# Reading an antibody interface with 5-hydroxyisourate hydrolase

The target is 5-hydroxyisourate hydrolase from Pseudomonadota: MADTQPGSGRLTTHVLDTARGVPARDLELVLHRLEGDRRELAGEGRTNHDGRCDAPLLDGAAFRHGTYEITFFCGPYFDAQGVAPAQPKFLDDVVIRFGISEDRHYHVPLLLSPFGYSTYRGS

The starting binder is an antibody Fv: VH: QVQLVQSGAEVKKPGSSVKVSCKASGGRSNEYAVSWVRQAPGQGLEYLGEVIIIDGTTNYNKKFKGRVTITADKSTSTAYMELSSLRSEDTAVYYCARRRYYRGHYIQLHYYWGQGTMVTVSS VL: DVVMTQSPLSLPVTLGQPASISCRSSQSLVDSNGNNLLNWFQQRPGQSPRRLIYKAQKLESGVPDRFSGSGSGTDFTLKISRVEAEDVGVYYCMQLLQKVHTFGQGTKLEIK

Backbone model:
């Protein structure tokens, strides 16, 4: 039986500092939902000591299908770590645009270094 | 690591004006809104207004309408608050406070305060 | 203007005991996304305020977890599970749902 009720899934993230081999703590991020030419702020978070947010970025009634962007504010994180001092930084804001089309858990992590990143849909 | 640095203490006569500055150190982003809050000796906190640095948009507490002018210089990431027609009741510490303004939205993840600027109005 | 009312205004507490501060708003602080736009600030003697709690219940980075916030709509509470000497100061709630921000009167926490 398919779940047809909006908001039954959730969205989570995890940030790993791959240059240091540790979770990226105190890294700020925001989530936007894209609706036509509008950009709606749908969530915000800060990573904890484990590189995760203490609550999902979307859950319950706030979970809706659509096109989203997570913006990771990596520049301030690098500054706090004392790395990548160049201005402008090679990686400053990292923006990942993705789609939610099913009522399920979406995990969208960031593997981050000063000169590279990766994302994927995890589980 | 973010530090808001305000201009120094001022002693003013009744009827004159004062202009206090607030500058973020170590950053170059204009993605902020700066609020101004004052505290008379032994009293609580009172909101004066705010400016959005990137576009100069202001919001004022109408209690101070006509006496307070809040401006921004986005080339230096500096906010200013000018209070005119000073009275002894305006003796207070004047604080700036900052939060992120990103893609048309206020972001709640941080709220930083400056060190305060004492303004003394006496004859 | 949204009126913010704190109680108590003076809070003497024994070291190691819990403390609780109430804040009420004259109207709901829930935004269109379901967030309660209420901050709690601490002002230690002679210092600038610092934020402890945002969105009514989210702990600011670097704030000890003995601080917690709760409530929704118009009624909010700041709790300290075990008061320490460094907690002396004045605590303020502030709404930022409306463009003109307003503060509660402040609650002075003292060690008795």
């Amino acid at each position: 039986m398919a779940d047809t009720q909006p908001g039954s899934g959730r969205l989570t993230t995890h940030v790993l500092d791959t240059a240091r081999g540790v979770p990226a703590r105190d890294l700020e991020l925001v989530l936007h939902r894209l609706e036509g030419d509008r950009r709606e702020l749908a969530g915000e978070g800060r990573t904890n000591h484990d590189g995760r947010c203490d609550a999902p970025l979307l859950d319950g009634a706030a979970f809706r299908h659509g096109t989203y962007e997570i913006t990771f504010f990596c520049g301030p994180y690098f500054d706090a770590q004392g790395v990548a001092p160049a201005q402008p930084k090679f990686l400053d804001d990292v923006v990942i645009r993705f789609g939610i089309s099913e009522d399920r858990h979406y995990h969208v992590p960031l593997l981050l270094s000063p000169f590279g990143y990766s994302t994927y849909r995890g589980s | 690591q973010v530090q808001l640095v305000q201009s120094g203490a001022e002693v003013k006569k009744p009827g004159s004006s004062v202009k206090v500055s607030c500058k973020a150190s170590g950053g170059r982003s204009n993605e902020y809104a700066v609020s101004w809050v004052r505290q008379a000796p032994g009293q609580g906190l009172e909101y004066l207004g705010e400016v959005i640095i990137i576009d100069g948009t202001t919001n004022y507490n109408k209690k101070f309408k006509g006496r307070v002018t809040i401006t921004a210089d986005k080339s230096t990431s500096t906010a200013y608050m000018e209070l005119s027609s000073l009275r002894s009741e305006d003796t207070a510490v004047y604080y700036c406070a900052r939060r992120r303004y990103y893609r048309g939205h206020y972001i709640q993840l941080h709220y930083y305060w400056g060190q305060g600027t004492m303004v003394t109005v006496s004859s | 203007d949204v009126v913010m009312t704190q109680s108590p205004l003076s809070l003497p507490v024994t070291l190691g005991q819990p403390a609780s501060i109430s804040c009420r708003s004259s109207q709901s602080l829930v935004d269109s996304n379901g967030n309660n736009l209420l901050n709690w600030f601490q002002q230690r003697p002679g210092q600038s305020p610092r934020r402890l709690i945002y969105k009514a219940q989210k702990l600011e980075s670097g704030v000890p977890d003995r601080f917690s916030g709760s409530g929704s709509g118009t009624d909010f509470t700041l709790k300290i599970s075990r008061v320490e000497a460094e907690d002396v100061g004045v605590y303020y709630c502030m709404q930022l749902l409306q463009k003109v921000h307003t503060f509660g009167q402040g609650t002075k926490l003292e060690i008795k």

The site lies mostly on the target's β-strands. Val30, His32, Leu41, Thr71 and Phe73 offer a surface for packing, accompanied by acidic Asp26, Glu28, Glu40, Glu44, Glu69 and Asp93 and basic Arg39 and Arg46. The antibody meets it mainly through CDR-H3.

Binder residues are marked VH or VL, and all others belong to the target. Numbering is sequential along each chain. The structures are computed, so every effect on binding is a prediction rather than a measurement.

## 1. VL Lys58

VL Lys58, in CDR-L2, has no steady contact with the target. Does a mutant with asparagine in its place gain or lose affinity?

Neither: predicted affinity is about the same, and the starting design stays. Asparagine also makes no lasting contact, which probably explains the tolerance. A hydrogen bond from VH His110 to Arg46 disappears without evident cost.

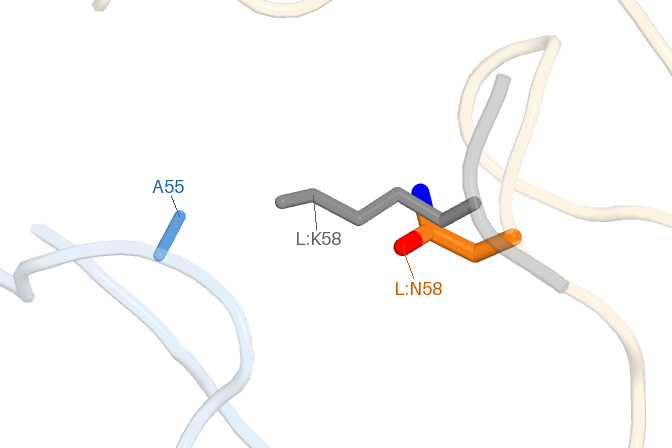
Asparagine (orange) in place of VL Lys58 (gray), with the target's Ala55 in blue. Dashes in these pictures mark polar contacts in a single prediction; the text goes by what most predictions agree on, which may be fewer bonds.

## 2. VH Arg103 and VL Ser61

VH Arg103, in CDR-H3, forms a salt bridge with Glu69 and rests against His32 and the like-charged Arg39. VL Ser61, in CDR-L2, grazes Asp26 and Arg46. Would a mutant with tyrosine and aspartate in their respective places be preferred?

No, the starting design is predicted to bind better and is kept. Tyrosine retains the packing but loses the bridge to Glu69. Aspartate pairs with Arg46 but sits near the negative Asp26. Either the lost bridge or the new repulsion could be responsible.

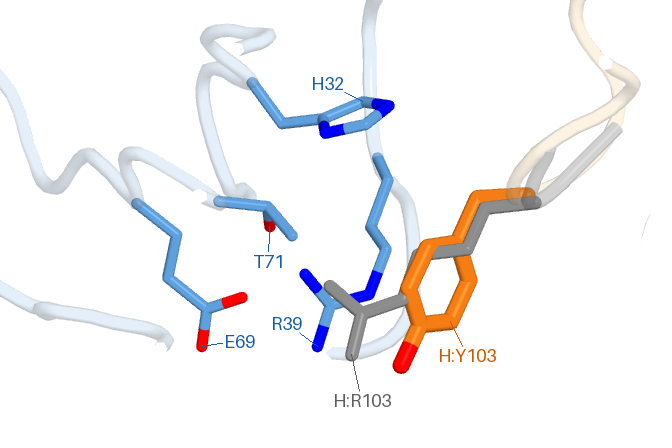
Tyrosine in place of VH Arg103, with target His32, Arg39, Glu69 and Thr71.

## 3. VH Arg28

VH Arg28, in CDR-H1, only brushes Gln87 and Asp92. Does glutamine in its place strengthen or weaken the complex?

It strengthens the modelled complex, and this mutant becomes the best design so far. Glutamine keeps just a faint contact with Gln87. Elsewhere, VH Tyr102 gains a hydrogen bond to Thr71, while VL Asn33 loses its bond to the Leu41 backbone. The local contacts do not explain the gain.

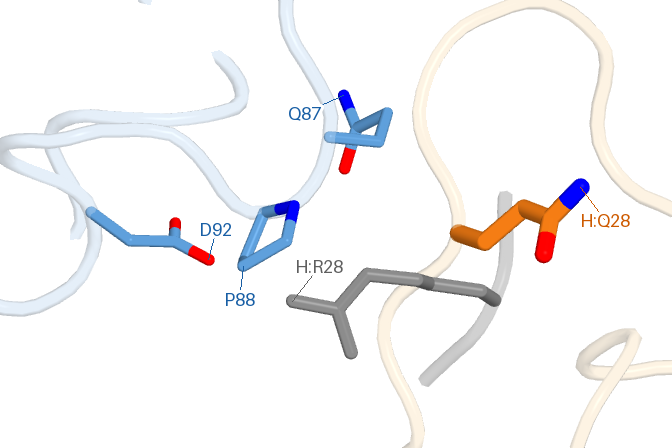
Glutamine in place of VH Arg28, with target Gln87, Pro88 and Asp92.

## 4. VL Gln57

VL Gln57, in CDR-L2, makes no consistent contact with the target. What consequence does serine in its place have for binding?

Essentially none is predicted, and the edit is not kept. Serine does not engage the target either, so shortening this polar side chain probably matters little.

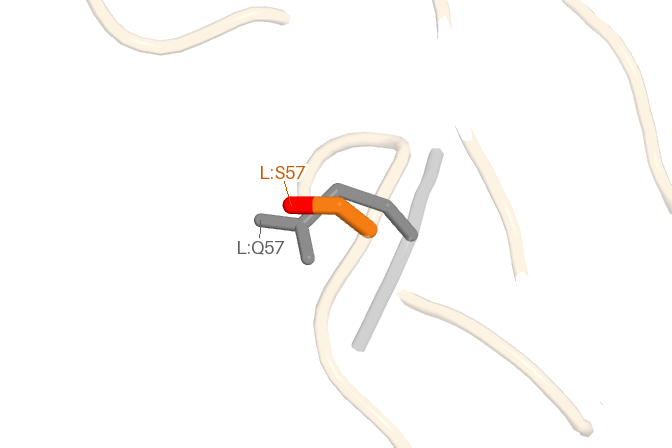
Serine in place of VL Gln57, with no target residue near enough to draw.

## 5. VH Gln108 and VL Asn33

VH Gln108, in CDR-H3, lies against Glu44 and makes a backbone hydrogen bond to it. VL Asn33, in CDR-L1, now scarcely reaches Leu41. Is affinity gained or lost with asparagine in place of VH Gln108 and lysine in place of VL Asn33?

Predicted affinity rises, and both edits are carried forward. The new asparagine only skims Glu44, but lysine hydrogen-bonds to the Leu41 backbone. VH His110 adds a backbone hydrogen bond to Glu28, and VL Tyr54 packs against and hydrogen-bonds to Arg46. Lysine's reach and charge may suit this acidic surface, though neither edit is tested alone.

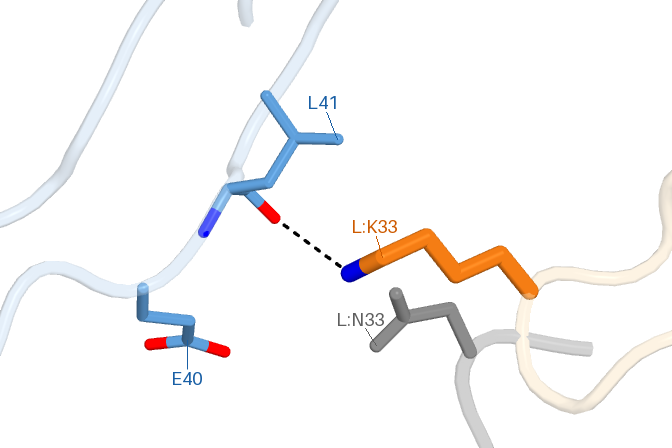
Lysine in place of VL Asn33, with target Glu40 and Leu41.

## 6. VH Tyr102 and VH Ile107

In CDR-H3, VH Tyr102 covers Val30, His32, Thr71 and Phe73 and hydrogen-bonds to Thr71, while VH Ile107 rests on Val30 and Leu41. Would a mutant with isoleucine in place of VH Tyr102 and arginine in place of VH Ile107 be preferred?

No, the best design so far is expected to bind far better. The mutant cannot be placed reliably on the target, so its contacts are unknown. Removing an aromatic ring and bringing charge onto a nonpolar patch could both be costly.

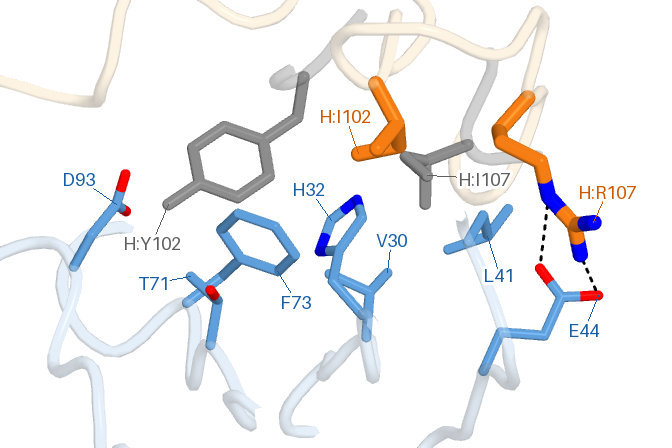
Isoleucine in place of VH Tyr102 and arginine in place of VH Ile107, with target Val30, His32, Leu41, Thr71 and Phe73.

## 7. VH Asn108 and VL Ser61

VH Asn108 lightly touches Glu44, and VL Ser61 now hydrogen-bonds to Asp26. Do arginine and aspartate in their respective places strengthen or weaken the complex?

They are predicted to weaken it greatly, and both are dropped. No dependable binding geometry emerges. Aspartate may repel Asp26, as suspected in mutant 2, or arginine may be too bulky, but the effects cannot be separated.

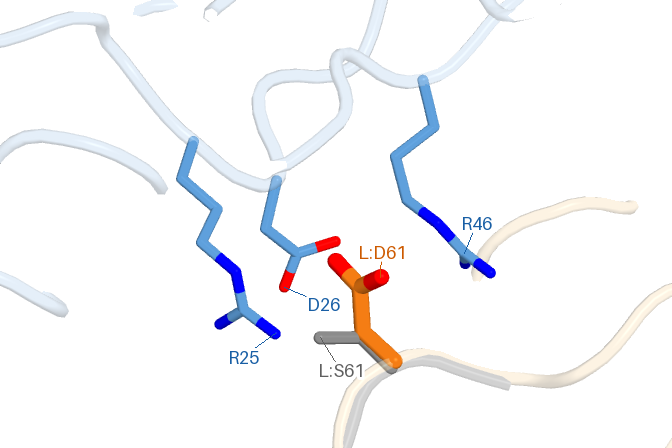
Aspartate in place of VL Ser61, laid onto the earlier design's pose, with target Arg25, Asp26 and Arg46.

## 8. VH Gly27 and VH Tyr102

VH Gly27, in CDR-H1, grazes Gln87, while VH Tyr102 spans Val30, His32, Thr71 and Phe73. What happens to binding with tyrosine in place of VH Gly27 and asparagine in place of VH Tyr102?

Computed binding becomes much weaker, so neither edit stays. The new tyrosine lies against Gly75, Pro76, Lys89 and Asp92 and hydrogen-bonds to Asp92. Asparagine reaches only Phe73, and VH His110 loses its backbone bond to Glu28. The added CDR-H1 contacts apparently cannot make up for the missing ring in CDR-H3.

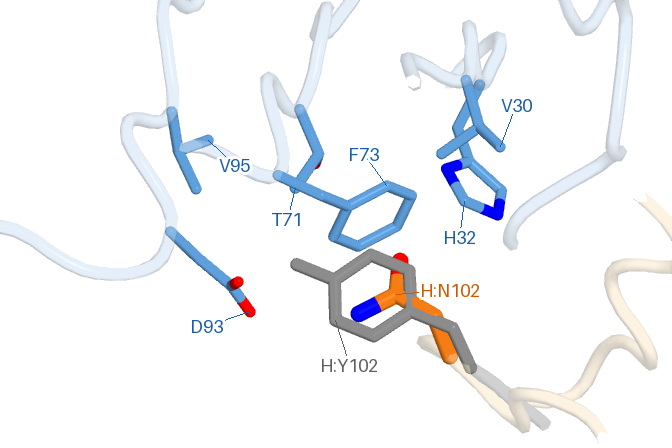
Asparagine in place of VH Tyr102, with target Val30, His32, Thr71 and Phe73.

## 9. VH Tyr102

VH Tyr102 bonds to Thr71 and sets its ring against Val30, His32 and Phe73. Does a mutant with arginine in its place, and no other edit, gain or lose affinity?

It loses a great deal of predicted affinity, and tyrosine stays. The modelled arrangement is too uncertain to reveal contacts. A flexible, charged side chain is probably a poor substitute for a flat ring on this largely nonpolar patch.

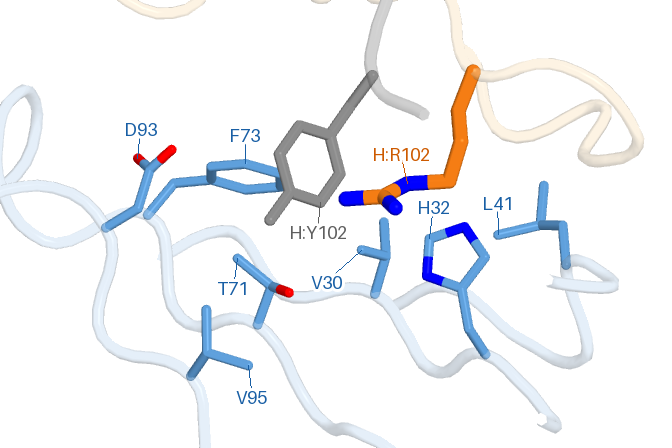
Arginine in place of VH Tyr102, laid onto the earlier design's pose, with target Val30, His32, Thr71 and Phe73.

## 10. VH Gln28 and VH His105

VH Gln28 now has no stable contact. VH His105, in CDR-H3, leans on Glu40 and Leu41 and hydrogen-bonds to the Leu41 backbone. Would a mutant with serine in place of each be preferred?

No, the best design so far binds better in the prediction. VH Ser28 brushes Gln87, and VH Ser105 keeps only the packing against Leu41. VH Arg100 and VH His110 lose their respective salt bridge and backbone bond to Glu28, and VH Arg103 leaves His32. Histidine may help brace the loop, although its edit is not isolated.

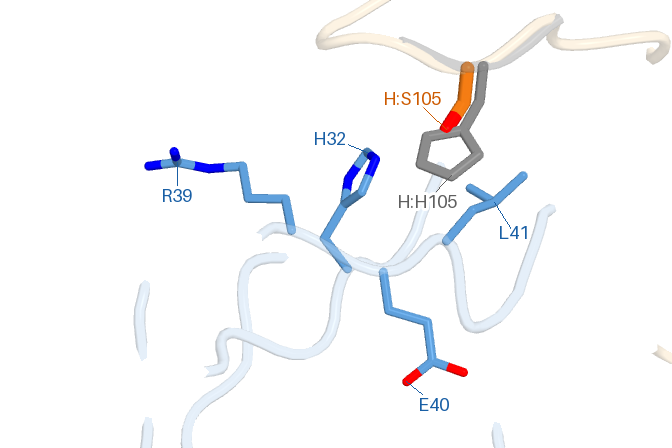
Serine in place of VH His105, with target His32, Arg39, Glu40 and Leu41.

## 11. VH Tyr32 and VH Tyr106

VH Tyr32, in CDR-H1, just reaches Pro76, and VH Tyr106, in CDR-H3, skims Leu41 and Glu44. Do lysine and leucine in their respective places strengthen or weaken the complex?

They weaken the modelled complex severely and are discarded. Neither new residue holds a target contact. VH His110 loses its backbone bond to Glu28, and VL Tyr54 its hydrogen bond to Arg46. The tyrosines' faint contacts hardly explain so large a loss, so one or both may support the loops' shape.

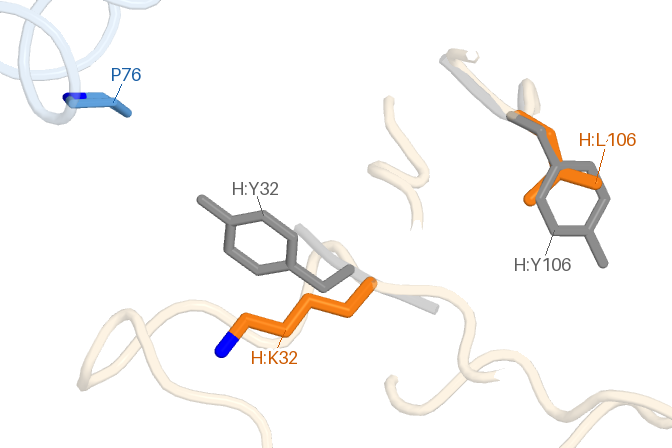
Lysine in place of VH Tyr32 and leucine in place of VH Tyr106, with target Pro76.

## 12. VH Glu31

VH Glu31, in CDR-H1, sits near the similarly negative Asp93. What consequence does glutamine in its place have for binding?

Predicted binding is about unchanged, and glutamate remains. Glutamine turns the charge conflict into a hydrogen bond with Asp93. Meanwhile, VH His110 trades its backbone bond to Glu28 for a hydrogen bond to Arg46, and VL Tyr54 stops packing against Arg46. These shifts may offset the local benefit.

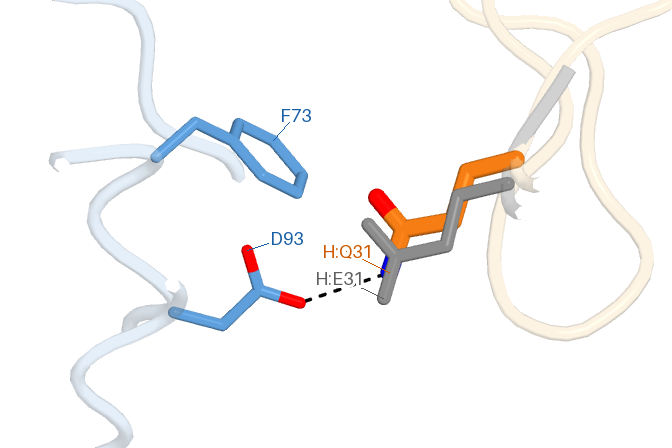
Glutamine in place of VH Glu31, with target Phe73 and Asp93.

## 13. VH His110

VH His110, in CDR-H3, presses against Glu28 and Arg46 and makes a backbone hydrogen bond to Glu28. Does a mutant with serine in its place gain or lose affinity?

It gains predicted affinity and becomes the best design so far. Serine hydrogen-bonds to Glu28, and VL Ser61 settles against Arg46. However, VH Arg100 loses its salt bridge with Glu28, and VL Tyr54 its hold on Arg46. A small hydroxyl side chain may fit here more easily than a ring, though the contacts alone do not explain the gain.

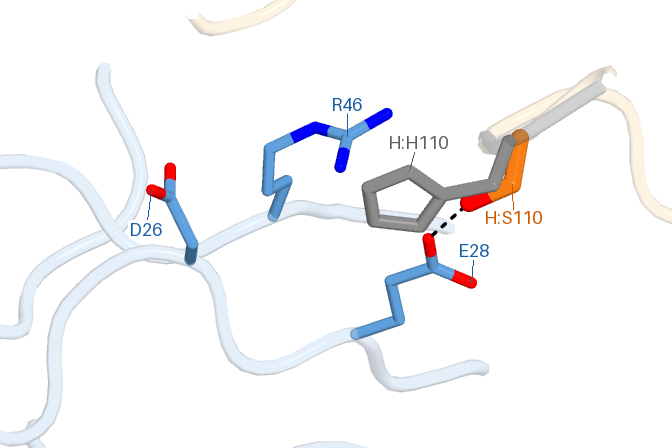
Serine in place of VH His110, with target Asp26, Glu28 and Arg46.

## 14. VH Glu31 and VH Arg103

VH Glu31 remains near Asp93, while VH Arg103 bridges to Glu69 and lies along His32 and Arg39. Would a mutant with aspartate and glycine in their respective places be preferred?

No, the best design so far is predicted to bind far better. Aspartate preserves the charge conflict, while glycine gives up the bridge and nearly all the packing. VH Arg100 pairs with Glu28 again, and VL Ser61 no longer rests on Arg46. Losing arginine seems the likelier cause, consistent with mutant 2, but both mutants carry another edit.

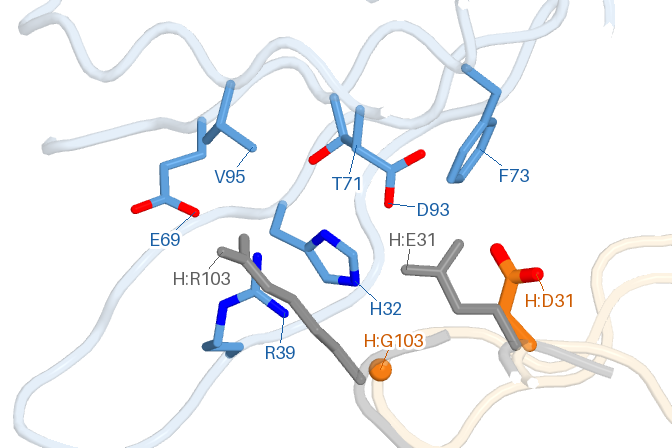
Glycine in place of VH Arg103 and aspartate in place of VH Glu31, with target His32, Arg39, Glu69 and Asp93.

## 15. VH Tyr102

VH Tyr102 still covers Val30, His32, Thr71 and Phe73 and hydrogen-bonds to Thr71. Does leucine in its place strengthen or weaken the complex?

It greatly weakens the predicted complex and is not kept. Leucine touches His32, Thr71 and Phe73 but misses Val30 and the hydrogen bond. New links from VH Arg100 to Asp93, VH Arg103 to Thr71 and VH His105 to the Leu41 backbone do not compensate. Hydrophobicity alone appears insufficient: all the replacements tried suggest a need for tyrosine's ring, its hydroxyl or both.

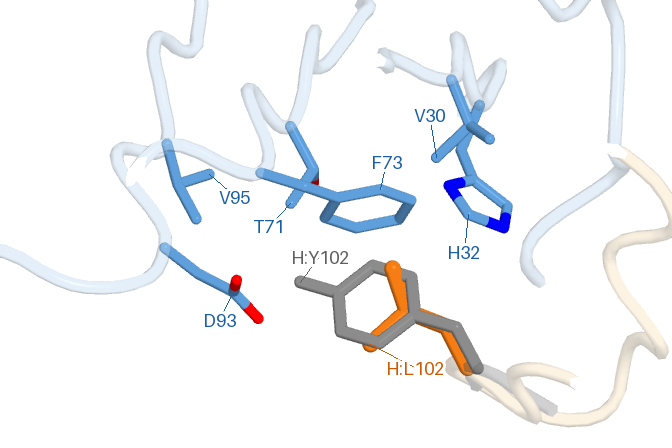
Leucine in place of VH Tyr102, with target Val30, His32, Thr71 and Phe73.

## Which design ranks best overall?

Mutant 13 does, with a confidently modelled interface and far better predicted binding than the start. It carries glutamine in place of VH Arg28, asparagine in place of VH Gln108, serine in place of VH His110 and lysine in place of VL Asn33.

Its sequence is: VH: QVQLVQSGAEVKKPGSSVKVSCKASGGQSNEYAVSWVRQAPGQGLEYLGEVIIIDGTTNYNKKFKGRVTITADKSTSTAYMELSSLRSEDTAVYYCARRRYYRGHYINLSYYWGQGTMVTVSS VL: DVVMTQSPLSLPVTLGQPASISCRSSQSLVDSKGNNLLNWFQQRPGQSPRRLIYKAQKLESGVPDRFSGSGSGTDFTLKISRVEAEDVGVYYCMQLLQKVHTFGQGTKLEIK

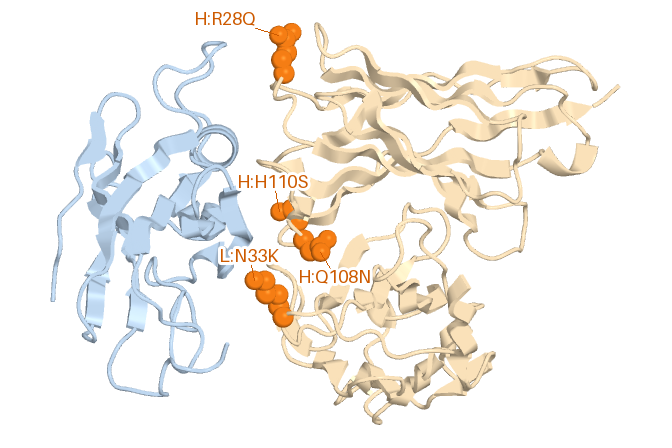
The whole final complex, with the target pale blue, the binder pale orange and the side chains that differ from the start as orange spheres.

## What does this target want from a binder?

The predictions favor a CDR-H3 built around VH Tyr102, with its ring against Val30, His32 and Phe73 and a hydrogen bond to Thr71. Beside it, the best design has the long, positive VH Arg103 reaching Glu69, the ring of VH His105 against Leu41, and nonpolar VH Ile107 and VH Leu109 lying along the strands. Single edits favor a small serine at VH 110, facing Glu28, and glutamine over arginine at VH 28.

The favored VL surface complements the target's charges. VL Lys33 pairs with Glu40, VL Lys55 with Glu44 and VL Glu60 with Arg46, while neutral VL Ser61 hydrogen-bonds to Asp26.

The predictions argue most clearly against replacing VH Tyr102. Paired edits also warn, less conclusively, against removing VH Arg103, shrinking VH His105, putting arginine at VH 107 or 108, placing aspartate at VL 61, or replacing VH Tyr32 and VH Tyr106 together.